Designing a nanobody against the UPF0102 protein MM35RIKEN_05680

Our target is the UPF0102 protein MM35RIKEN_05680, from Bacillota: MSRSVGTWGEAQVANYLRQKKFRLVAHSYRCRFGEIDLIAMDGNTLCFVEVKTRSNLSVGLPRDYVTAAKRERIRKTALFYLSEKNLDCPVRFDVAEVYRGADGGVARITYMKNAFEVEAN

Our starting nanobody, numbered straight along its chain rather than by an antibody scheme, is: QVQLVETGGGLVQAGGSLRLSCAASGNISSFDLMGWYRQAPGKQRELVAAILDDIDFIYADSVQGRFTISRDNAKNAVYLQMNSLTPEDTAVYFCNAMNLGDRGNGGVQTYWGQGTQVTVSS

This is the structural model for those sequences.
């Protein structure tokens, strides 16, 4: 996924989450261990959100979610974020899929709470 | 329940050294991240140093090159060697440990020690 397409998708998900009463905390958070696309509060839960942009033509096709390698990078990045921000709250790892329509707009957003785990095994 | 016990704090002259120790006891044998925070009077608590997965070392810019964190996995302990101390290092130092996605609980489990005072006189 190109960086410009991911940036568009992140913006669409951020707007979606604001409408769902999430409080946006950060977007495109980066550190030396990796990157997290969006960080937001859902009530008292800190959500680390992976954003995937898909074409509307892929609706109904099987999904490839977050790979093991990506989950490991997200785990380290989240630990670094929590330590840097001195946070002690419940956390969750979510996936948002943004389906881009033929007109370049948002055809659909599918938001999956608690979509993956990041345990070091 | 997990308990973190700090030792090694005290009074030291500027330019001197101290070594802090933190040992974990209880039902848990490992942590994803273990390290040290400090809080000076009137300031927010800040990360000083930490070890992630026993191989990734994290240091605050203000202590880089002067402080060294190390870990003894057999003892489930972490140490902070503090050299070239200045009065600006005066603070209560807290041991911290963190597991992310821990089984049975989900989310993060965070553990704190009670803190140890480090005072650096000019």
């Amino acid at each position: 996924m190109s960086r410009s397409v991911g940036t568009w998708g992140e913006a669409q998900v951020a707007n979606y989450l604001r409408q769902k009463k999430f409080r946006l905390v950060a977007h495109s958070y980066r550190c030396r261990f990796g990157e997290i696309d969006l960080i937001a509060m859902d009530g008292n839960t800190l959500c680390f959100v992976e954003v995937k942009t898909r074409s509307n033509l892929s609706v109904g096709l099987p999904r490839d979610y977050v790979t093991a390698a990506k989950r490991e990078r997200i785990r380290k990045t989240a630990l670094f974020y929590l330590s840097e921000k001195n946070l002690d709250c419940p956390v969750r790892f979510d996936v948002a899929e943004v389906y881009r329509g033929a007109d370049g707009g948002v055809a659909r957003i599918t938001y999956m709470k608690n979509a993956f785990e990041v345990e070091a095994n | 329940q997990v308990q973190l016990v700090e030792t090694g704090g005290g009074l030291v002259q500027a330019g001197g050294s101290l070594r802090l120790s933190c040992a974990a006891s209880g039902n848990i044998s490992s942590f994803d991240l273990m390290g040290w925070y400090r809080q000076a009077p009137g300031k927010q608590r800040e990360l000083v140093a930490a070890i992630l997965d026993d191989i990734d070392f994290i240091y605050a810019d203000s202590v880089q090159g002067r402080f060294t964190i190390s870990r003894d996995n057999a003892k489930n302990a972490v140490y902070l060697q503090m050299n070239s101390l200045t009065p600006e290092d005066t603070a209560v130092y807290f041991c911290n440990a963190m597991n992310l996605g821990d089984r049975g609980n989900g989310g993060v489990q965070t553990y704190w020690g009670q803190g140890t005072q480090v005072t650096v006189s000019s």

All the structures here are predicted, and every binding outcome is inferred from them rather than measured.

We begin with I58L, in the binder's CDR2. When this swap is modeled, the complex is destabilized. I58 rests against the target's F33 and F80, and leucine reaches the same two rings, so the contacts don't explain the loss. Perhaps the shape of the side chain matters. We keep isoleucine.

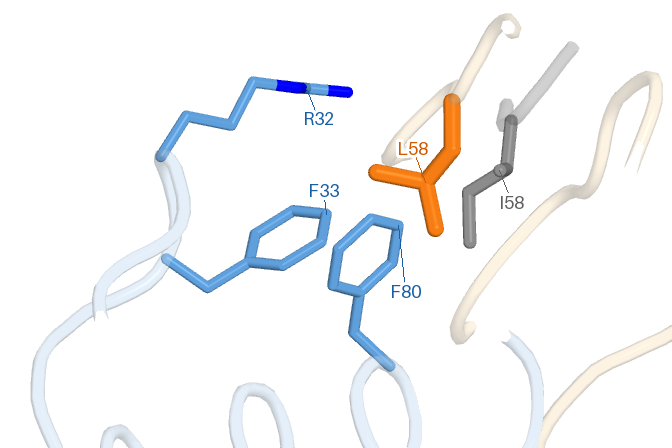
Here is I58L, with the old side chain in gray, the new one in orange, and target residues R32, F33 and F80 in blue. Throughout, dashed lines are the polar contacts of just the one model drawn; the discussion ignores those that don't recur across predictions.

The next mutant pairs D56N in CDR2 with L100P in CDR3. Against the best design so far, it ranks far lower for predicted binding. D56 lies against the target's F33 and forms a salt bridge with its K76, while L100 nestles among target residues L79, F93 and V118. The mutant can't be placed reliably on the target. Losing the charge could hurt, as could forcing proline into the loop, but we can't separate the two.

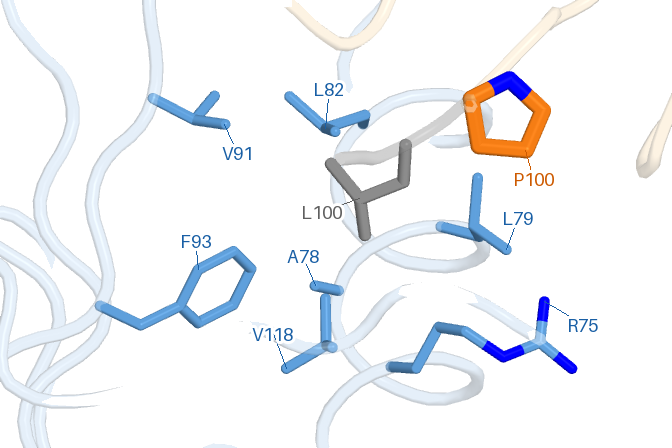
L100P is laid onto the earlier design's pose, beside target residues R75, A78, L79, L82, V91, F93 and V118.

Now take D102T, in CDR3. With it in place, predicted binding stays about level. The aspartate has no steady partner, and threonine only grazes the target's E117 and V118, so little seems to be lost or gained. We stay with the starting design.

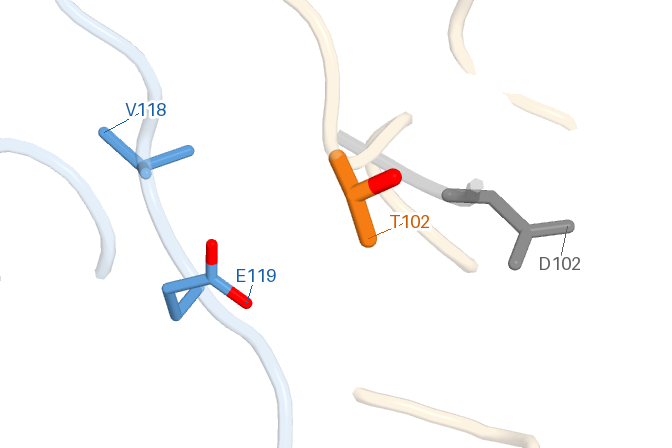
D102T appears with target residues V118 and E119.

Next come D32Y in CDR1 and D53A in CDR2. When they are modeled together, the complex is greatly destabilized. Both aspartates form salt bridges with the target's R75, and D32 also leans on its L79. No dependable pose emerges for the mutant, plausibly because that arginine has lost both acidic partners at once.

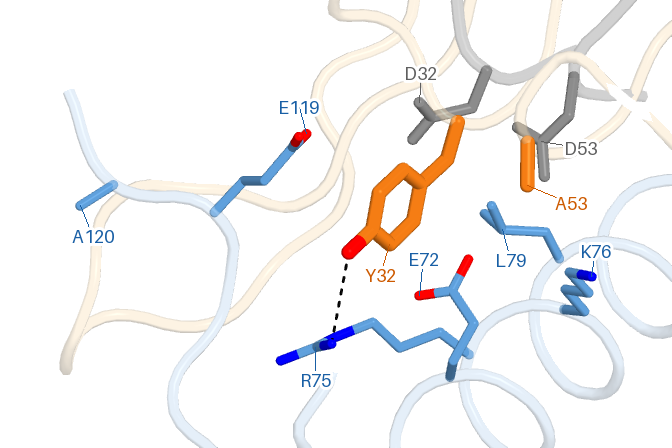
D32Y and D53A are shown with target residues E72, R75, K76, L79, E119 and A120.

What about D53G alone? It ranks below the best design so far for predicted binding. D53 sits near a like charge, the target's E72, while bridging to the target's R75. Glycine makes no lasting contact. The attraction probably outweighs the repulsion, although glycine may also loosen the loop.

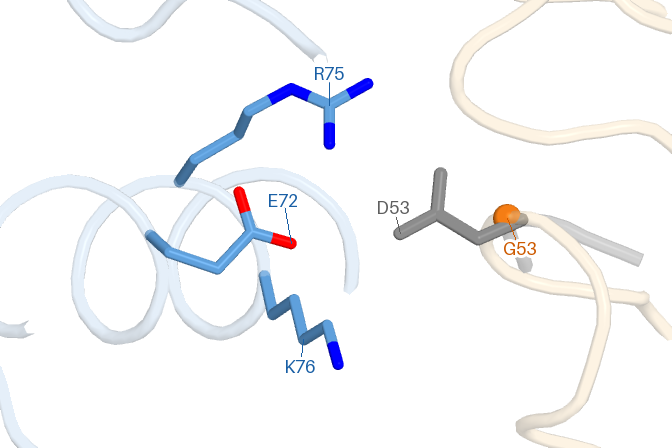
D53G is drawn beside target residues E72, R75 and K76.

With L33T in the binder's CDR1, predicted binding is essentially unchanged. Either side chain only brushes the target's L79 and S83. Elsewhere, the binder's L47 settles against target S83 and E84, while its L52 lets go of target K76 and its M98 of target L79. These shifts may cancel out, and the swap isn't kept.

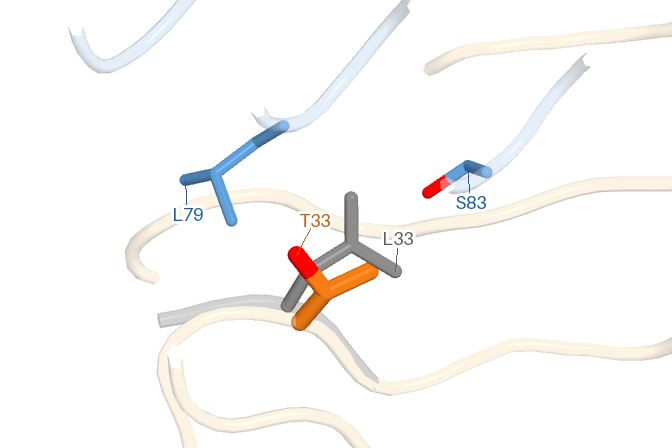
L33T appears with target residues L79 and S83.

We return to CDR2 for I58V. When it is modeled, the complex is strongly destabilized. Isoleucine spans the target's F33 and F80, whereas valine, one carbon smaller, reaches only F80 in this mutant. New hydrogen bonds, from binder Y37 to target S83 and from the backbone of binder G104 to target N114, apparently don't make up for that.

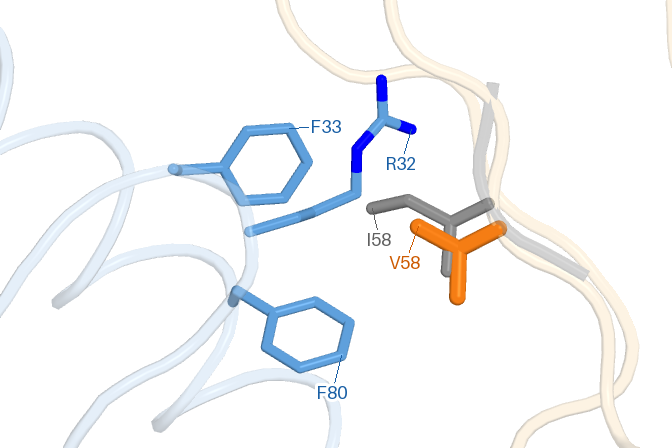
I58V is shown with target residues R32, F33 and F80.

The next mutant combines D53G and L100T. Compared with the best design so far, it ranks lower for predicted binding. Glycine again gives up the bridge to target R75. Threonine, smaller and more polar than leucine, holds target L79 but loses F93 and V118. The pose shifts, and binder L47 meets target S83. Since D53G is costly by itself, we can't say what L100T adds.

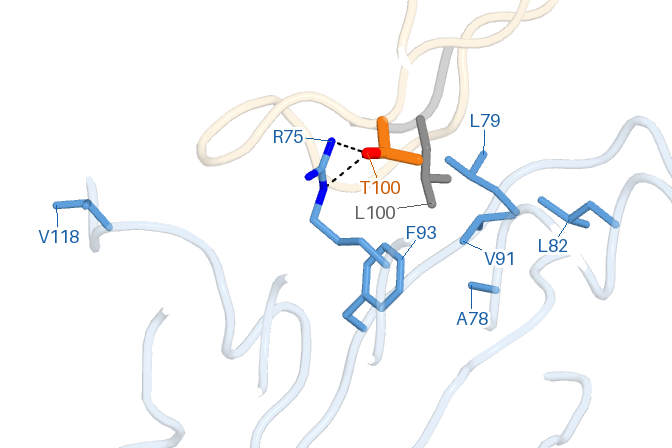
L100T is drawn among target residues R75, A78, L79, L82, V91, F93 and V118.

With L100D in place, predicted binding falls sharply. Leucine sits against the target's L79, F93 and V118, and with aspartate there is no trustworthy pose to inspect. This swap does isolate position 100. Burying a charge among hydrophobic side chains means stripping away its water with little in return, which is the likely problem.

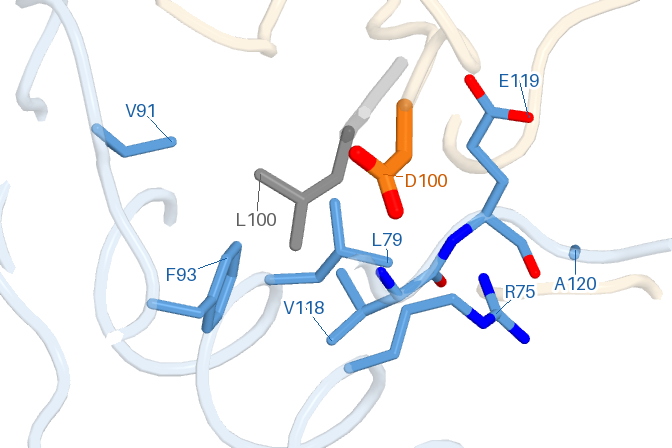
L100D is laid onto the earlier design's pose, with target residues R75, L79, V91, F93, V118, E119 and A120.

Now consider L52I in CDR2, together with D102T. When they are modeled, the complex is stabilized. Isoleucine keeps leucine's contacts with target F33 and L79 but drops K76, and T102 just skims target V118. Meanwhile binder L47 meets target S83, and binder T110 gains a hydrogen bond to target D88. D102T alone makes little difference, which points to L52I or the combination, perhaps through a subtle reseating. We carry both forward.

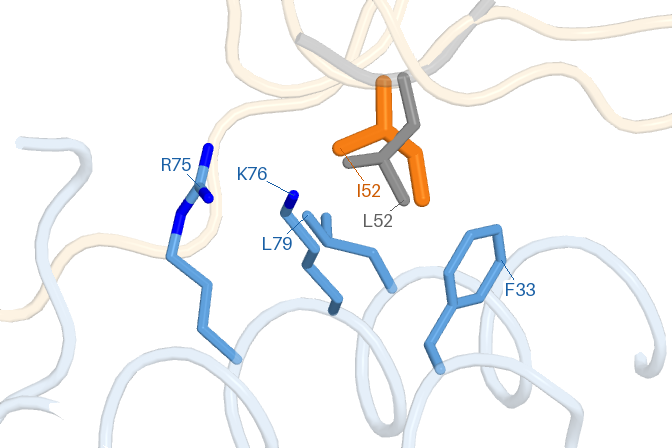
L52I appears with target residues F33, R75, K76 and L79.

On that background come T102A and G107V, both in CDR3. This mutant ranks about equal to the best design so far for predicted binding. Position 102 trades a glancing touch on target V118 for one on E117. G107 grazes target P90 and V91, while valine finds no steady partner. Binder G106 gains a backbone hydrogen bond with target V91, without evident net benefit. Neither swap is kept.

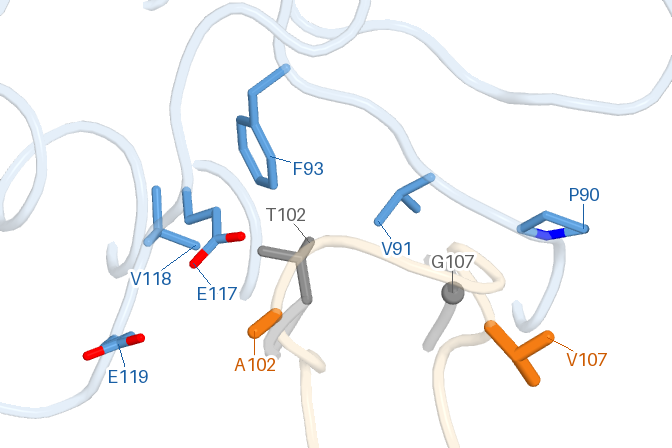
T102A and G107V are shown with target residues P90, V91, F93, E117, V118 and E119.

With M98R in CDR3, predicted binding rises. Methionine lies against L79 and L82 on a target helix. Arginine instead reaches the loop that follows, forming a hydrogen bond to the backbone of L87 and a salt bridge with D88. A long, positive side chain seems to suit this polar edge. Binder I52 also picks up target K76, and binder W112 meets target N86. This becomes the best design so far.

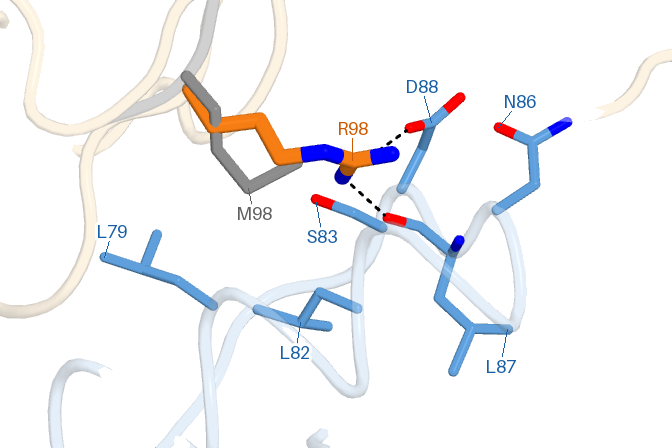
M98R is drawn with target residues L79, L82, S83, N86, L87 and D88.

Next is I58F, with Q109L in CDR3. When the pair is modeled, the complex is destabilized. Phenylalanine keeps target F80 but loses F33, and position 109 has no steady contact either way. Among other shifts, binder I52 comes off target K76 and L79. The ring may be too bulky here, though the two swaps aren't tested separately. We keep neither.

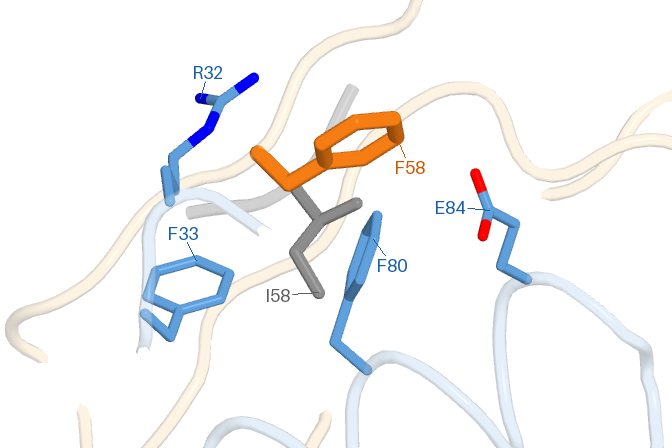
I58F appears with target residues R32, F33, F80 and E84.

Then we have D56W with L100Y. Against the best design so far, this mutant ranks far lower for predicted binding. Tryptophan stays on target F33 but gives up the salt bridge and packing with K76. Tyrosine keeps most of leucine's partners, loses target V91, and adds hydrogen bonds to the backbone of target R75 and L79. The missing charge, the extra bulk or both may outweigh those new bonds.

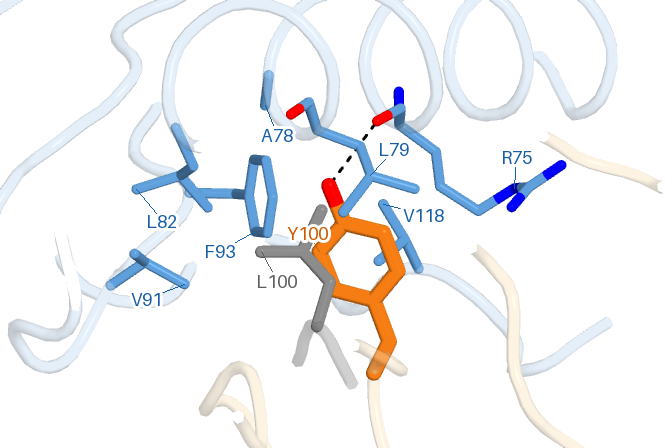
L100Y is shown among target residues R75, A78, L79, L82, V91, F93 and V118.

With D32Y in CDR1 and R103L in CDR3, predicted binding drops steeply. D32 pairs with target R75 and rests on L79, whereas R103 scarcely reaches target A120. The mutant has no reliable pose. Both mutants containing D32Y fare this way, which casts suspicion on the lost salt bridge, but each carries a second swap.

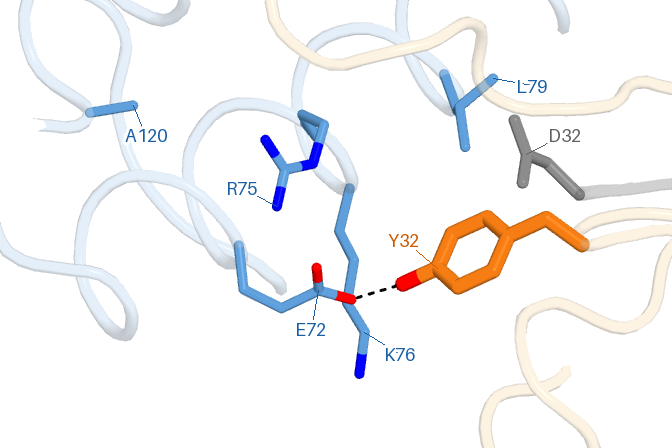
D32Y is drawn with target residues E72, R75, K76, L79 and A120.

Now I58V comes with V108L, in CDR3. When they are modeled, the complex is stabilized. V108 has no steady contact in the best design so far, while the longer leucine reaches the target's hydrophobic L82 and V91. V58 this time holds both target F33 and F80, as isoleucine does. Binder D53 gains a salt bridge with target K76, and binder T102 a backbone hydrogen bond with target V118, although binder I52 and D56 lose some packing.

Recall that I58V alone does far worse in the starting design. The new leucine may explain the difference, but so may the swaps kept since then. We carry both I58V and V108L forward.

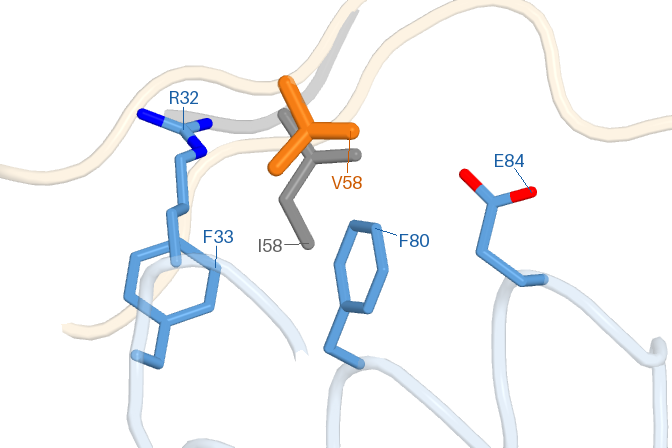
I58V appears with target residues R32, F33, F80 and E84.

Next, D53W. It ranks below the best design so far for predicted binding. Tryptophan lies across the target's E72, R75 and K76, removing the like-charge pairing but also the salt bridges to R75 and K76. Binder T102 loses its backbone bond to target V118, though other contacts appear. As with glycine, the result suggests that the negative charge is what matters here, so aspartate stays.

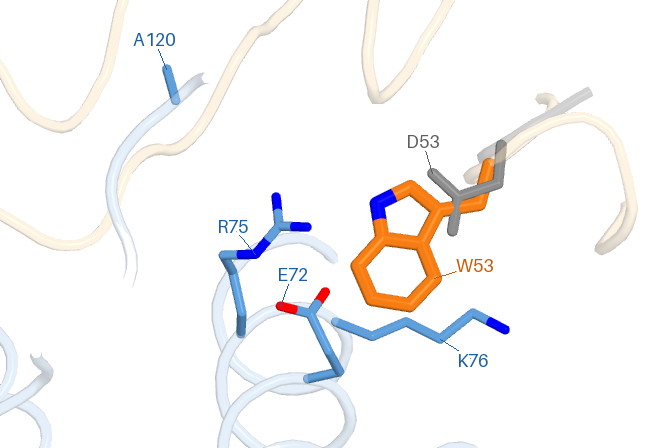
D53W is shown with target residues E72, R75, K76 and A120.

Our best design overall therefore carries L52I, I58V, M98R, D102T and V108L. It ranks far above the start for predicted binding, and its interface is modeled with confidence.

Here is its sequence: QVQLVETGGGLVQAGGSLRLSCAASGNISSFDLMGWYRQAPGKQRELVAAIIDDIDFVYADSVQGRFTISRDNAKNAVYLQMNSLTPEDTAVYFCNARNLGTRGNGGLQTYWGQGTQVTVSS

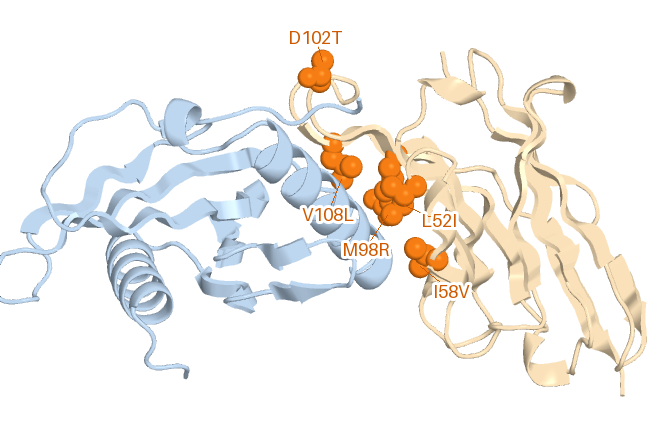
The whole final complex has the target in pale blue and the binder in pale orange, with side chains that differ from the start as orange spheres.

So what does this target want? The predictions favor aspartates at binder positions 32, 53 and 56, facing the target's R75 and K76. The evidence is cleanest at 53, the only one changed alone. They also favor medium-sized hydrophobic side chains: L100 against the target patch around L79, F93 and V118, L108 against target L82 and V91, and I52 against target F33. At 58 they favor isoleucine or, depending on the rest of the binder, valine, spanning target F33 and F80.

Around that core, they favor polar partners. Binder R98 ends up hydrogen bonding to the target's S83, N86 and L87 backbone, without its earlier salt bridge. Binder T110 bonds to target D88, and binder Y37 to the backbone of target S83. The backbones of binder F57 and T102 bond to target R32 and V118, respectively.

The predictions argue against removing those three aspartates, putting a negative charge at 100, or using leucine at 58. Proline, threonine and tyrosine at 100 and phenylalanine at 58 also look unpromising, though we see each only alongside another swap.